Designing a minibinder for an actinomycete siderophore-interacting protein

The target was a siderophore-interacting protein from Actinomycetes.

Target sequence: MPKTSRGTTMHPISLREVNVVRTSDLTPGMRRVTLAGPQLDAFTSDNGLDQPAFRTDGFDDEIRLVFPHPGQSEPLLPVQIEGSVRPADEGRVLSRAYTVRRWDPARGELDVDFVKHGTGVATTWAERAEPGDGIHFFGP

Starting minibinder: ETFFLWLYIYIKKNGKEDSFIAYVSVDDRDNFSFNFDYDGKDYDVDFSDGEPSVYEKDDDGNEISIEIREV

Structure prediction before any mutation:
Amino acid sequence: MPKTSRGTTMHPISLREVNVVRTSDLTPGMRRVTLAGPQLDAFTSDNGLDQPAFRTDGFDDEIRLVFPHPGQSEPLLPVQIEGSVRPADEGRVLSRAYTVRRWDPARGELDVDFVKHGTGVATTWAERAEPGDGIHFFGP
Amino acid sequence: ETFFLWLYIYIKKNGKEDSFIAYVSVDDRDNFSFNFDYDGKDYDVDFSDGEPSVYEKDDDGNEISIEIREV
């Protein structure tokens, strides 16, 4: 007999690289960044593992954006494994969870909203983001 | 109400260490269950009052430890 479900779902995790396609100041305190790129479709990771297309199952699903540590130009990335990621051998991966505000599969576009005027790594990145900028995230 | 949890799963088996991240959605963040496959074996994870317990179907049974932490 399977255990009574408590609404639990374990989601596969893919590490993806995307680019900023536009930004918009929604309010004086809120900035939307729109992300796109071929790794939002099914792709094969650098280490040869097939990754599914990006998907979201409902409201308030999350991704984790990956950032360089202060003073570094490149992030430490987690390592892709079957169905998940593991921490980098080199040190702590700096990541922040953000809500998928909108996923538009027809356009291949992913929106993330950032509070402005913060001092954290993610808000600082979002305030300076420009079309063409790359970023990694991991999530469903 | 749905909660989203990011979990580090640390496994030490026969002296070898590994880890990965699990992303789960639950309707009770303190009381839930899920399972995962690792190294060809199934593991059941059960949170009761926020405390994880992990179960493996492994005849060898000894020399495994699994630690789970929220990211």

All the complexes described here were computed, and every binding outcome is a prediction drawn from them rather than a measurement.

Trial 1. Under F20G and A22L, two mutations in the binder's second strand, predicted binding was worse than for the starting design, our initial reference. The ring of F20 had rested against the target's S84, whereas glycine, with no side chain, only grazed the target's V85 and R86. Leucine at 22 made fuller contact with the target's M10 than alanine had. Losing the ring, and putting a flexible glycine into a strand, may have outweighed that gain, but this trial could not separate the two mutations. Neither was kept.

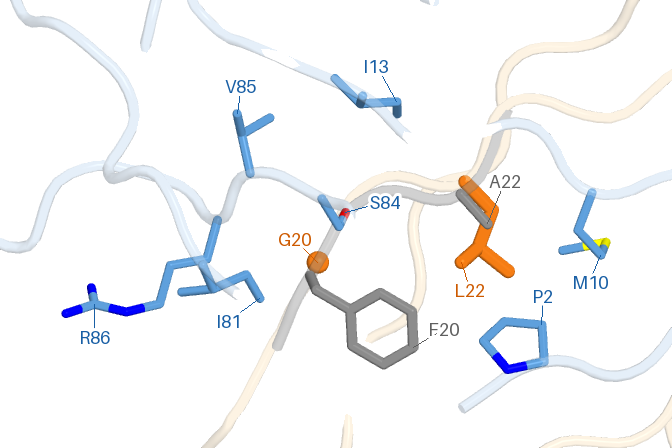
F20G and A22L near the target's M10, I13, S84, V85 and R86, with old side chains in gray, new ones in orange and target residues in blue. Here and below, any dashes link polar atoms that lie close in one sampled model; a bond that most other predictions lack is treated as absent in the text.

Trial 2. S25Y and F32W together appeared to impair binding in the model. S25, in the second strand, had formed a backbone hydrogen bond with the target's T9 and another hydrogen bond with its H11. Tyrosine leaned against H11 and reached the target's D61 with a hydrogen bond, but both original bonds disappeared. In the third strand, F32 had brushed the target's T8, and tryptophan found no lasting contact. The binder's A22 settled against the target's M10. Broken strand pairing was one plausible cost, though either mutation could have been responsible, and both were dropped.

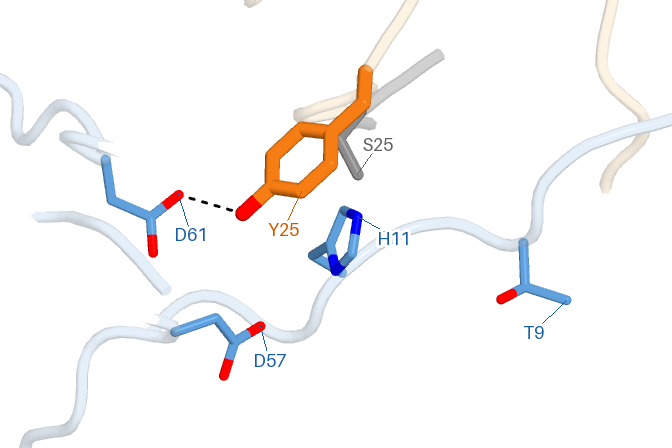
S25Y with the target's T9, H11, D57 and D61.

Trial 3. As a result of F32S alone, predicted affinity fell. Phenylalanine had made only glancing contact with the target's T8, and serine was just as marginal beside its R6 and T8, so the contacts did not explain the decline. The ring may have helped support the binder's own fold, a job a small polar side chain would do poorly. The reference kept F32.

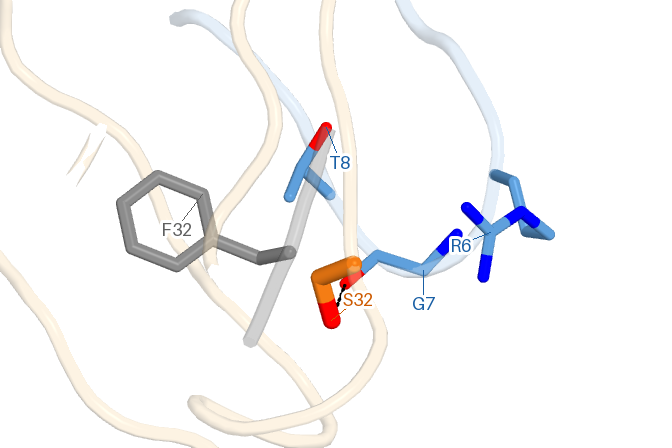
F32S with the target's R6, G7 and T8.

Trial 4. The next model carried F20T, which appeared to weaken binding. Threonine replaced the ring's contact with the target's S84 with two hydrogen bonds, one to S84 and one to the backbone of the target's V85. New hydrogen bonds are not automatically a gain, because polar groups give up bonds to water to form them. Both variants lacking F20 had now fared worse, suggesting that its broad aromatic surface suited this spot. It stayed.

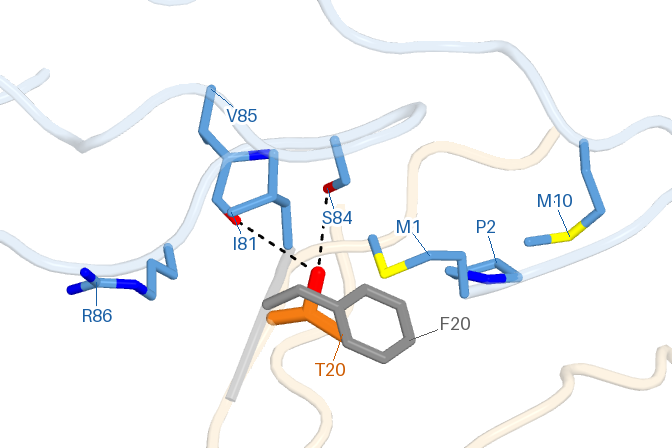
F20T with target residues including I81, S84, V85 and R86.

Trial 5. Under F4K, in the first strand, predicted binding was better. Phenylalanine had lain against the target's D60 and D61, an uncharged ring beside two negative charges. Lysine preserved contact with both and added a salt bridge to D61. Its long chain could still lie along the surface while its positive tip complemented the acidic loop, which probably accounted for the improvement. This design became the reference.

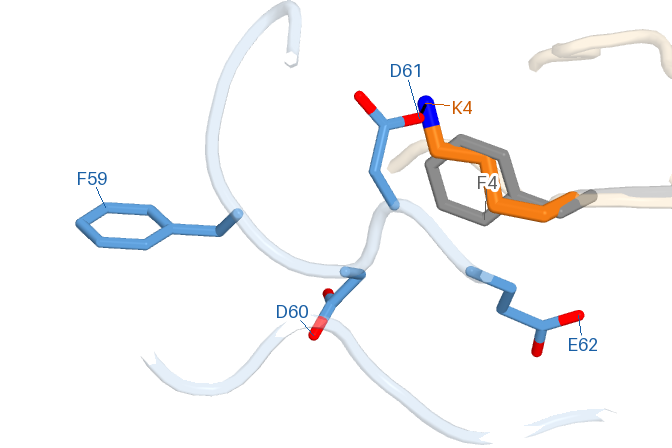
F4K with the target's F59, D60, D61 and E62.

Trial 6. V71I, at the binder's C-terminus, appeared to improve binding in the model. Valine had hardly reached the target's R64, while isoleucine, one carbon larger, nestled against it. Arginine has a hydrocarbon stretch below its charged tip that can accommodate a nonpolar neighbor, so the closer fit may have contributed. I71 joined K4 in the reference.

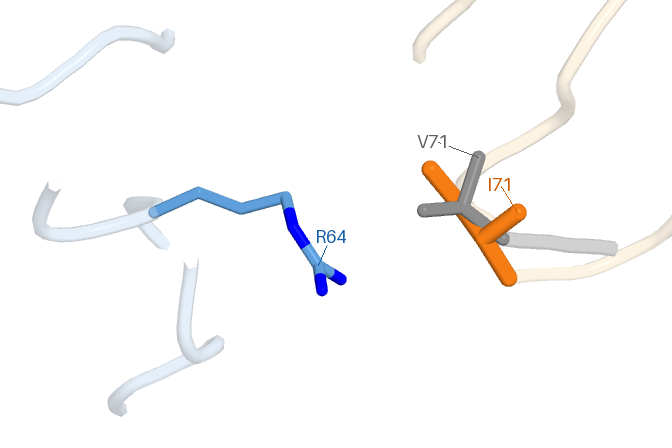
V71I with the target's R64.

Trial 7. As a result of Y23E, in the second strand, predicted affinity dropped sharply. Y23 had tied several parts of the target together, pairing backbone to backbone with H11, lying against H11, I13 and P140, and hydrogen bonding to D61 and the backbone of E62. With glutamate the binder adopted a different pose, in which residue 23 paired with the backbone of the target's T8 and sat against its M10. A negative charge was probably unwelcome beside the target's D61 and E62, and the smaller side chain offered less surface to fill the site. The mutation was discarded.

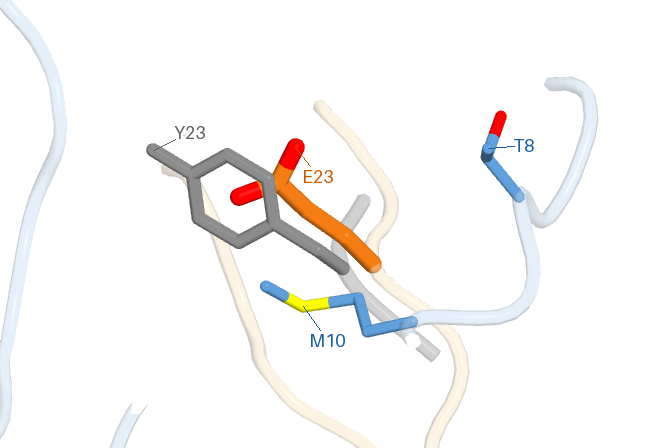
Y23E with the target's T8 and M10, the reference binder overlaid on the variant's pose.

Trial 8. Modeled next were F32Y and F34A, both in the third strand, and they appeared to impair binding severely. In the reference, F32 had skimmed the target's S5 and T8, while F34 had sat firmly against its T8 and M10. The variant could not be placed reliably on the target, so it had no trustworthy contacts to compare. Removing the F34 ring may have cost both interface surface and support for the binder's sheet, but the added hydroxyl at 32 could also have mattered. Both phenylalanines stayed.

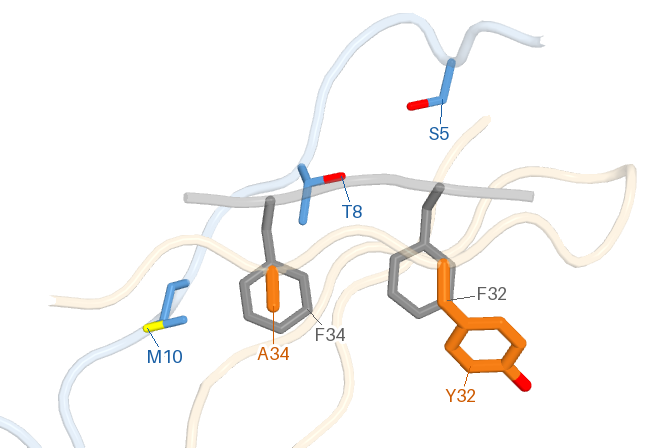
F32Y and F34A with the target's S5, T8 and M10, the variant overlaid on the reference pose.

Trial 9. Under I71K, predicted binding was essentially unaffected. Lysine made only faint contact with the target's R64, where isoleucine had fitted closely. Elsewhere, the binder's K4 drew closer to the target's D61, while its Y8, I21 and F34 lost contact with the target's P87, V85 and T8, respectively. A positive charge beside arginine might have been expected to hurt, but a chain end often has room to move away. Close contact with R64 therefore seemed dispensable, and was at best a partial explanation for trial 6. With nothing gained, the reference retained I71.

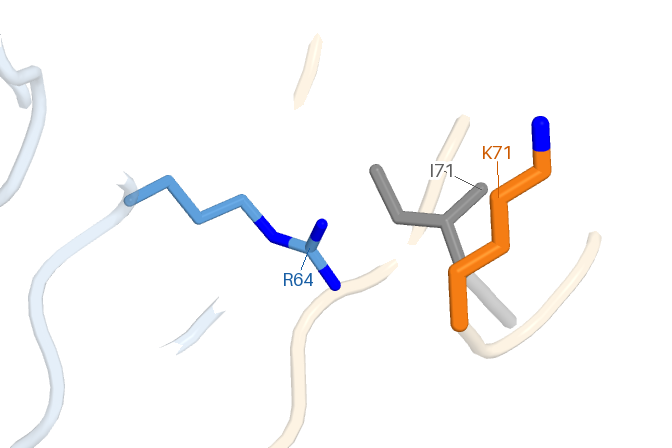
I71K with the target's R64.

Trial 10. Y23D appeared to impair modeled binding greatly. As with glutamate, the binder shifted to another pose. Residue 23 gave up its contacts with the target's H11, I13, D61, E62 and P140 for a backbone bond to T8 and contact with M10. Two acids of different lengths had now behaved alike, strengthening the inference that a small, negative side chain did not suit this partly acidic site. Y23 remained.

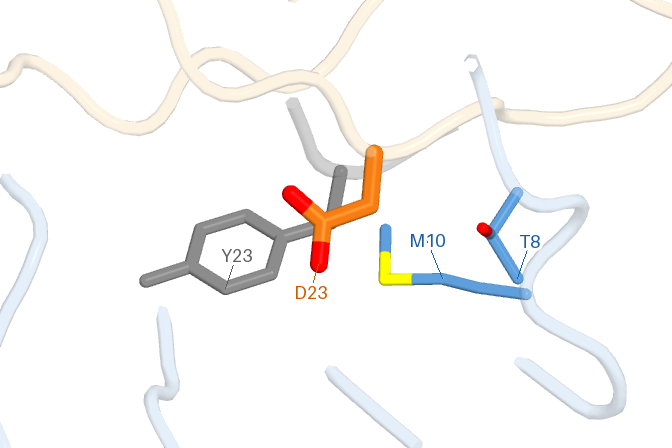
Y23D with the target's T8 and M10, the reference binder overlaid on the variant's pose.

Trial 11. As a result of K4Y and Y23T, much of the predicted affinity was lost. In the reference, K4 had formed salt bridges with the target's D57 and D61 and a hydrogen bond to the backbone of its F59, while Y23 had spanned the site between the target's H11 and P140. No dependable pose emerged for the variant. Tyrosine at 4 lacked the positive charge, and threonine at 23 was probably too short to bridge the site, but their separate costs were unknown. Neither was carried forward.

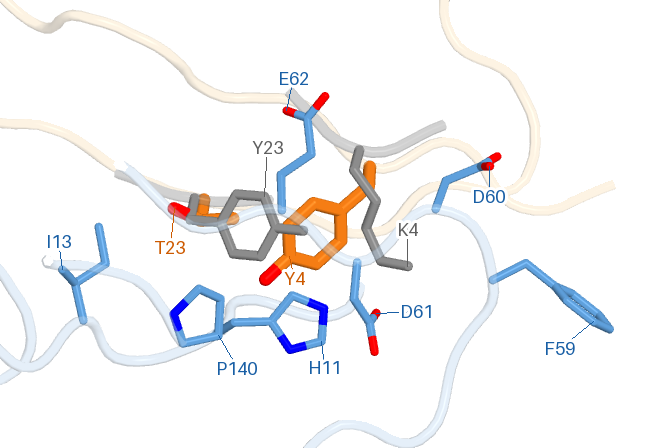
K4Y and Y23T with the target's H11, I13, F59, D60, D61, E62 and P140.

Trial 12. The next model combined V24L in the second strand with Y55D in a loop, and the pair appeared to enhance binding. Leucine lay against the target's M10, as valine had, and residue 55 had no persistent contact with the target before or after. The differences showed up elsewhere: the binder's K4 gained close contact with the target's D61 and E62, and its Y23 with E62, while its F34 lost the target's T8. Leucine may have fitted the flexible, nonpolar methionine better, or the loop may have acted indirectly, but the contacts did not single out either cause. Both mutations entered the reference.

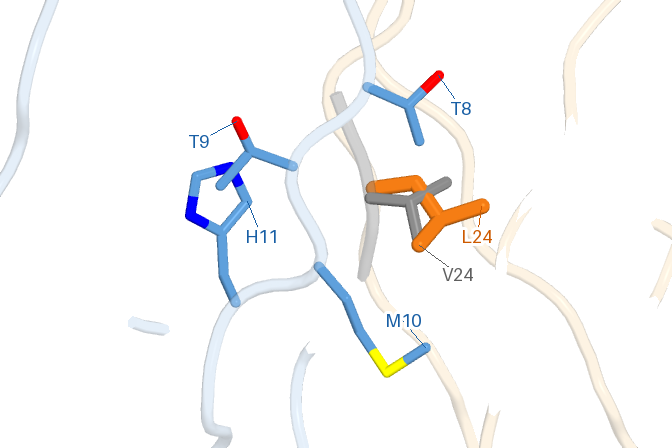
V24L with the target's T8, T9, M10 and H11.

Trial 13. Under A22L, this time on its own, predicted binding was about the same. Alanine had just brushed the target's I13, whereas leucine rested against its M10, and the binder's S33 gained hydrogen bonds to the backbone of the target's S5. The binder's L24 and F34 were already beside M10, so more nonpolar surface there may have been redundant. The result also pointed to F20G as the likelier cause of the decline in trial 1, although the reference had changed since then. A22 was retained.

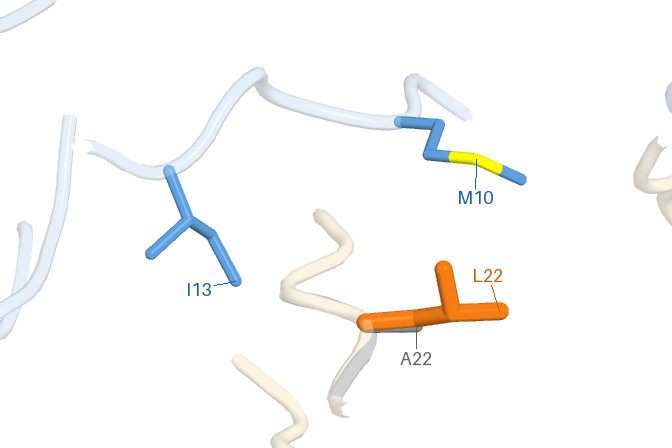
A22L with the target's M10 and I13.

Trial 14. D27K, in the loop after the second strand, appeared to have no real effect on modeled binding. Aspartate had sat against the target's G7 and shared a backbone hydrogen bond with it. Lysine stayed against G7 without that bond. Reversing the charge made little difference, even with the target's R6 next in the chain, suggesting that this edge of the interface was tolerant. The reference was unchanged.

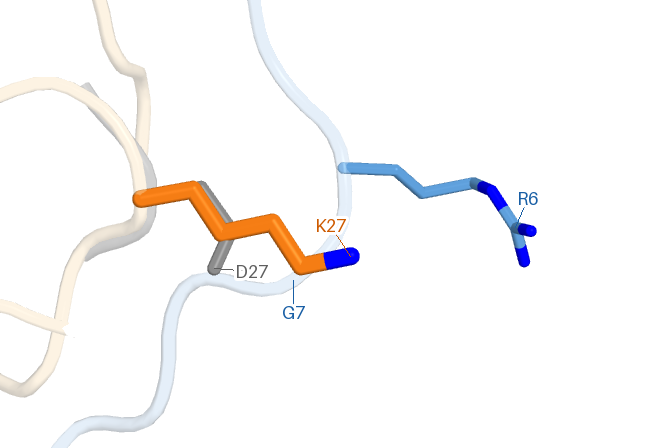
D27K with the target's R6 and G7.

Trial 15. As a result of Y23R, predicted affinity was neither gained nor lost to any clear degree. Arginine preserved the backbone pairing with the target's H11 and the contacts with its H11, I13 and P140. It exchanged the hydrogen bond to the target's D61 for a salt bridge and gave up the contacts with E62. Elsewhere, the binder's S25 moved against the target's H11 and its S33 bonded to the backbone of S5, while its K4 and Y8 lost the target's E62 and P87, respectively. Unlike the two acids, arginine is long, has a flat tip and donates hydrogen bonds, which plausibly let it stand in for tyrosine. It offered no advantage, so Y23 stayed.

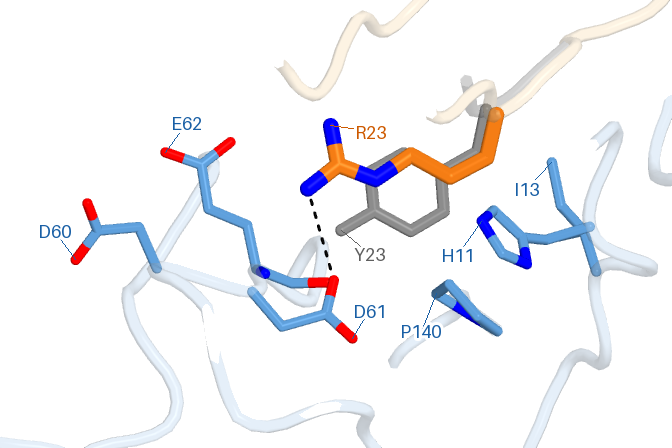
Y23R with the target's H11, I13, D60, D61, E62 and P140.

Trial 16. Modeled here was F36Y, in the third strand, and it appeared to impair binding. Phenylalanine had made only light contact with the target's M10, and tyrosine was similarly peripheral to its M1, P2 and M10. These contacts gave no clear explanation, though the added hydroxyl may have been awkward in nonpolar surroundings. The mutation was dropped.

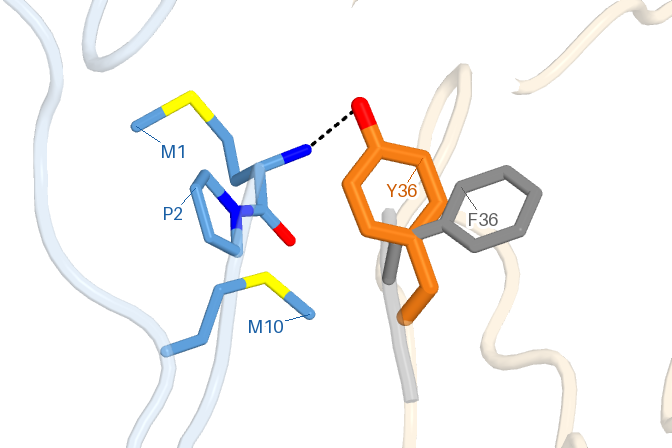
F36Y with the target's M1, P2 and M10.

The best design overall was the reference from trial 12, carrying F4K, V24L, Y55D and V71I. It was predicted to bind far better than the starting design, and its interface was modeled with confidence.

Final minibinder: ETFKLWLYIYIKKNGKEDSFIAYLSVDDRDNFSFNFDYDGKDYDVDFSDGEPSVDEKDDDGNEISIEIREI

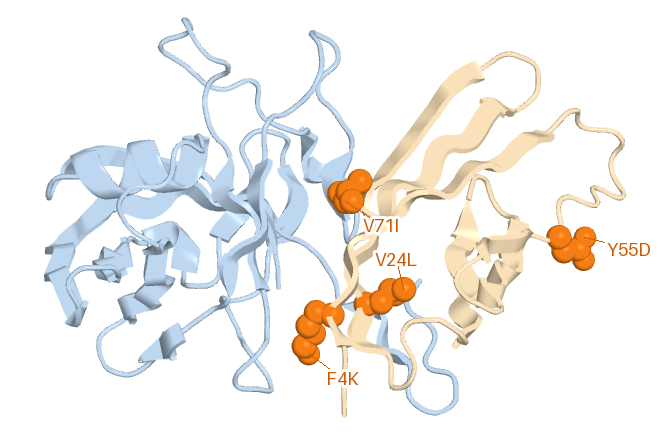
The whole final complex, with the target in pale blue, the binder in pale orange and the side chains that differ from the start as orange spheres.

For this target, the predictions favored a binder whose second strand paired with the target's backbone, through I21 to V85, Y23 to H11 and S25 to T9. Binder position 23 called for a large side chain that could lie against the target's H11, I13 and P140 while donating a hydrogen bond to D61, and tyrosine and arginine served about equally. At binder position 4, lysine was preferred over phenylalanine, facing the target's acidic D57, D60 and D61.

Nonpolar contacts completed the favored interface: the binder's F20 against the target's S84, L24 and F34 against M10, and I71 against R64, although lysine did about as well at 71. The binder's W6 and I21 both met the target's F138, but neither was ever mutated, so their importance was untested. Binder positions 22 and 27 tolerated the changes tried, and the benefit of L24 could not be separated from that of D55.

Above all, the predictions argued against an acidic residue at binder position 23. They also disfavored small residues at 20, serine at 32 and tyrosine at 36, even though the last two positions hardly met the target. The pairs S25Y with F32W, F32Y with F34A, and K4Y with Y23T were likewise unfavorable, the last two strongly so.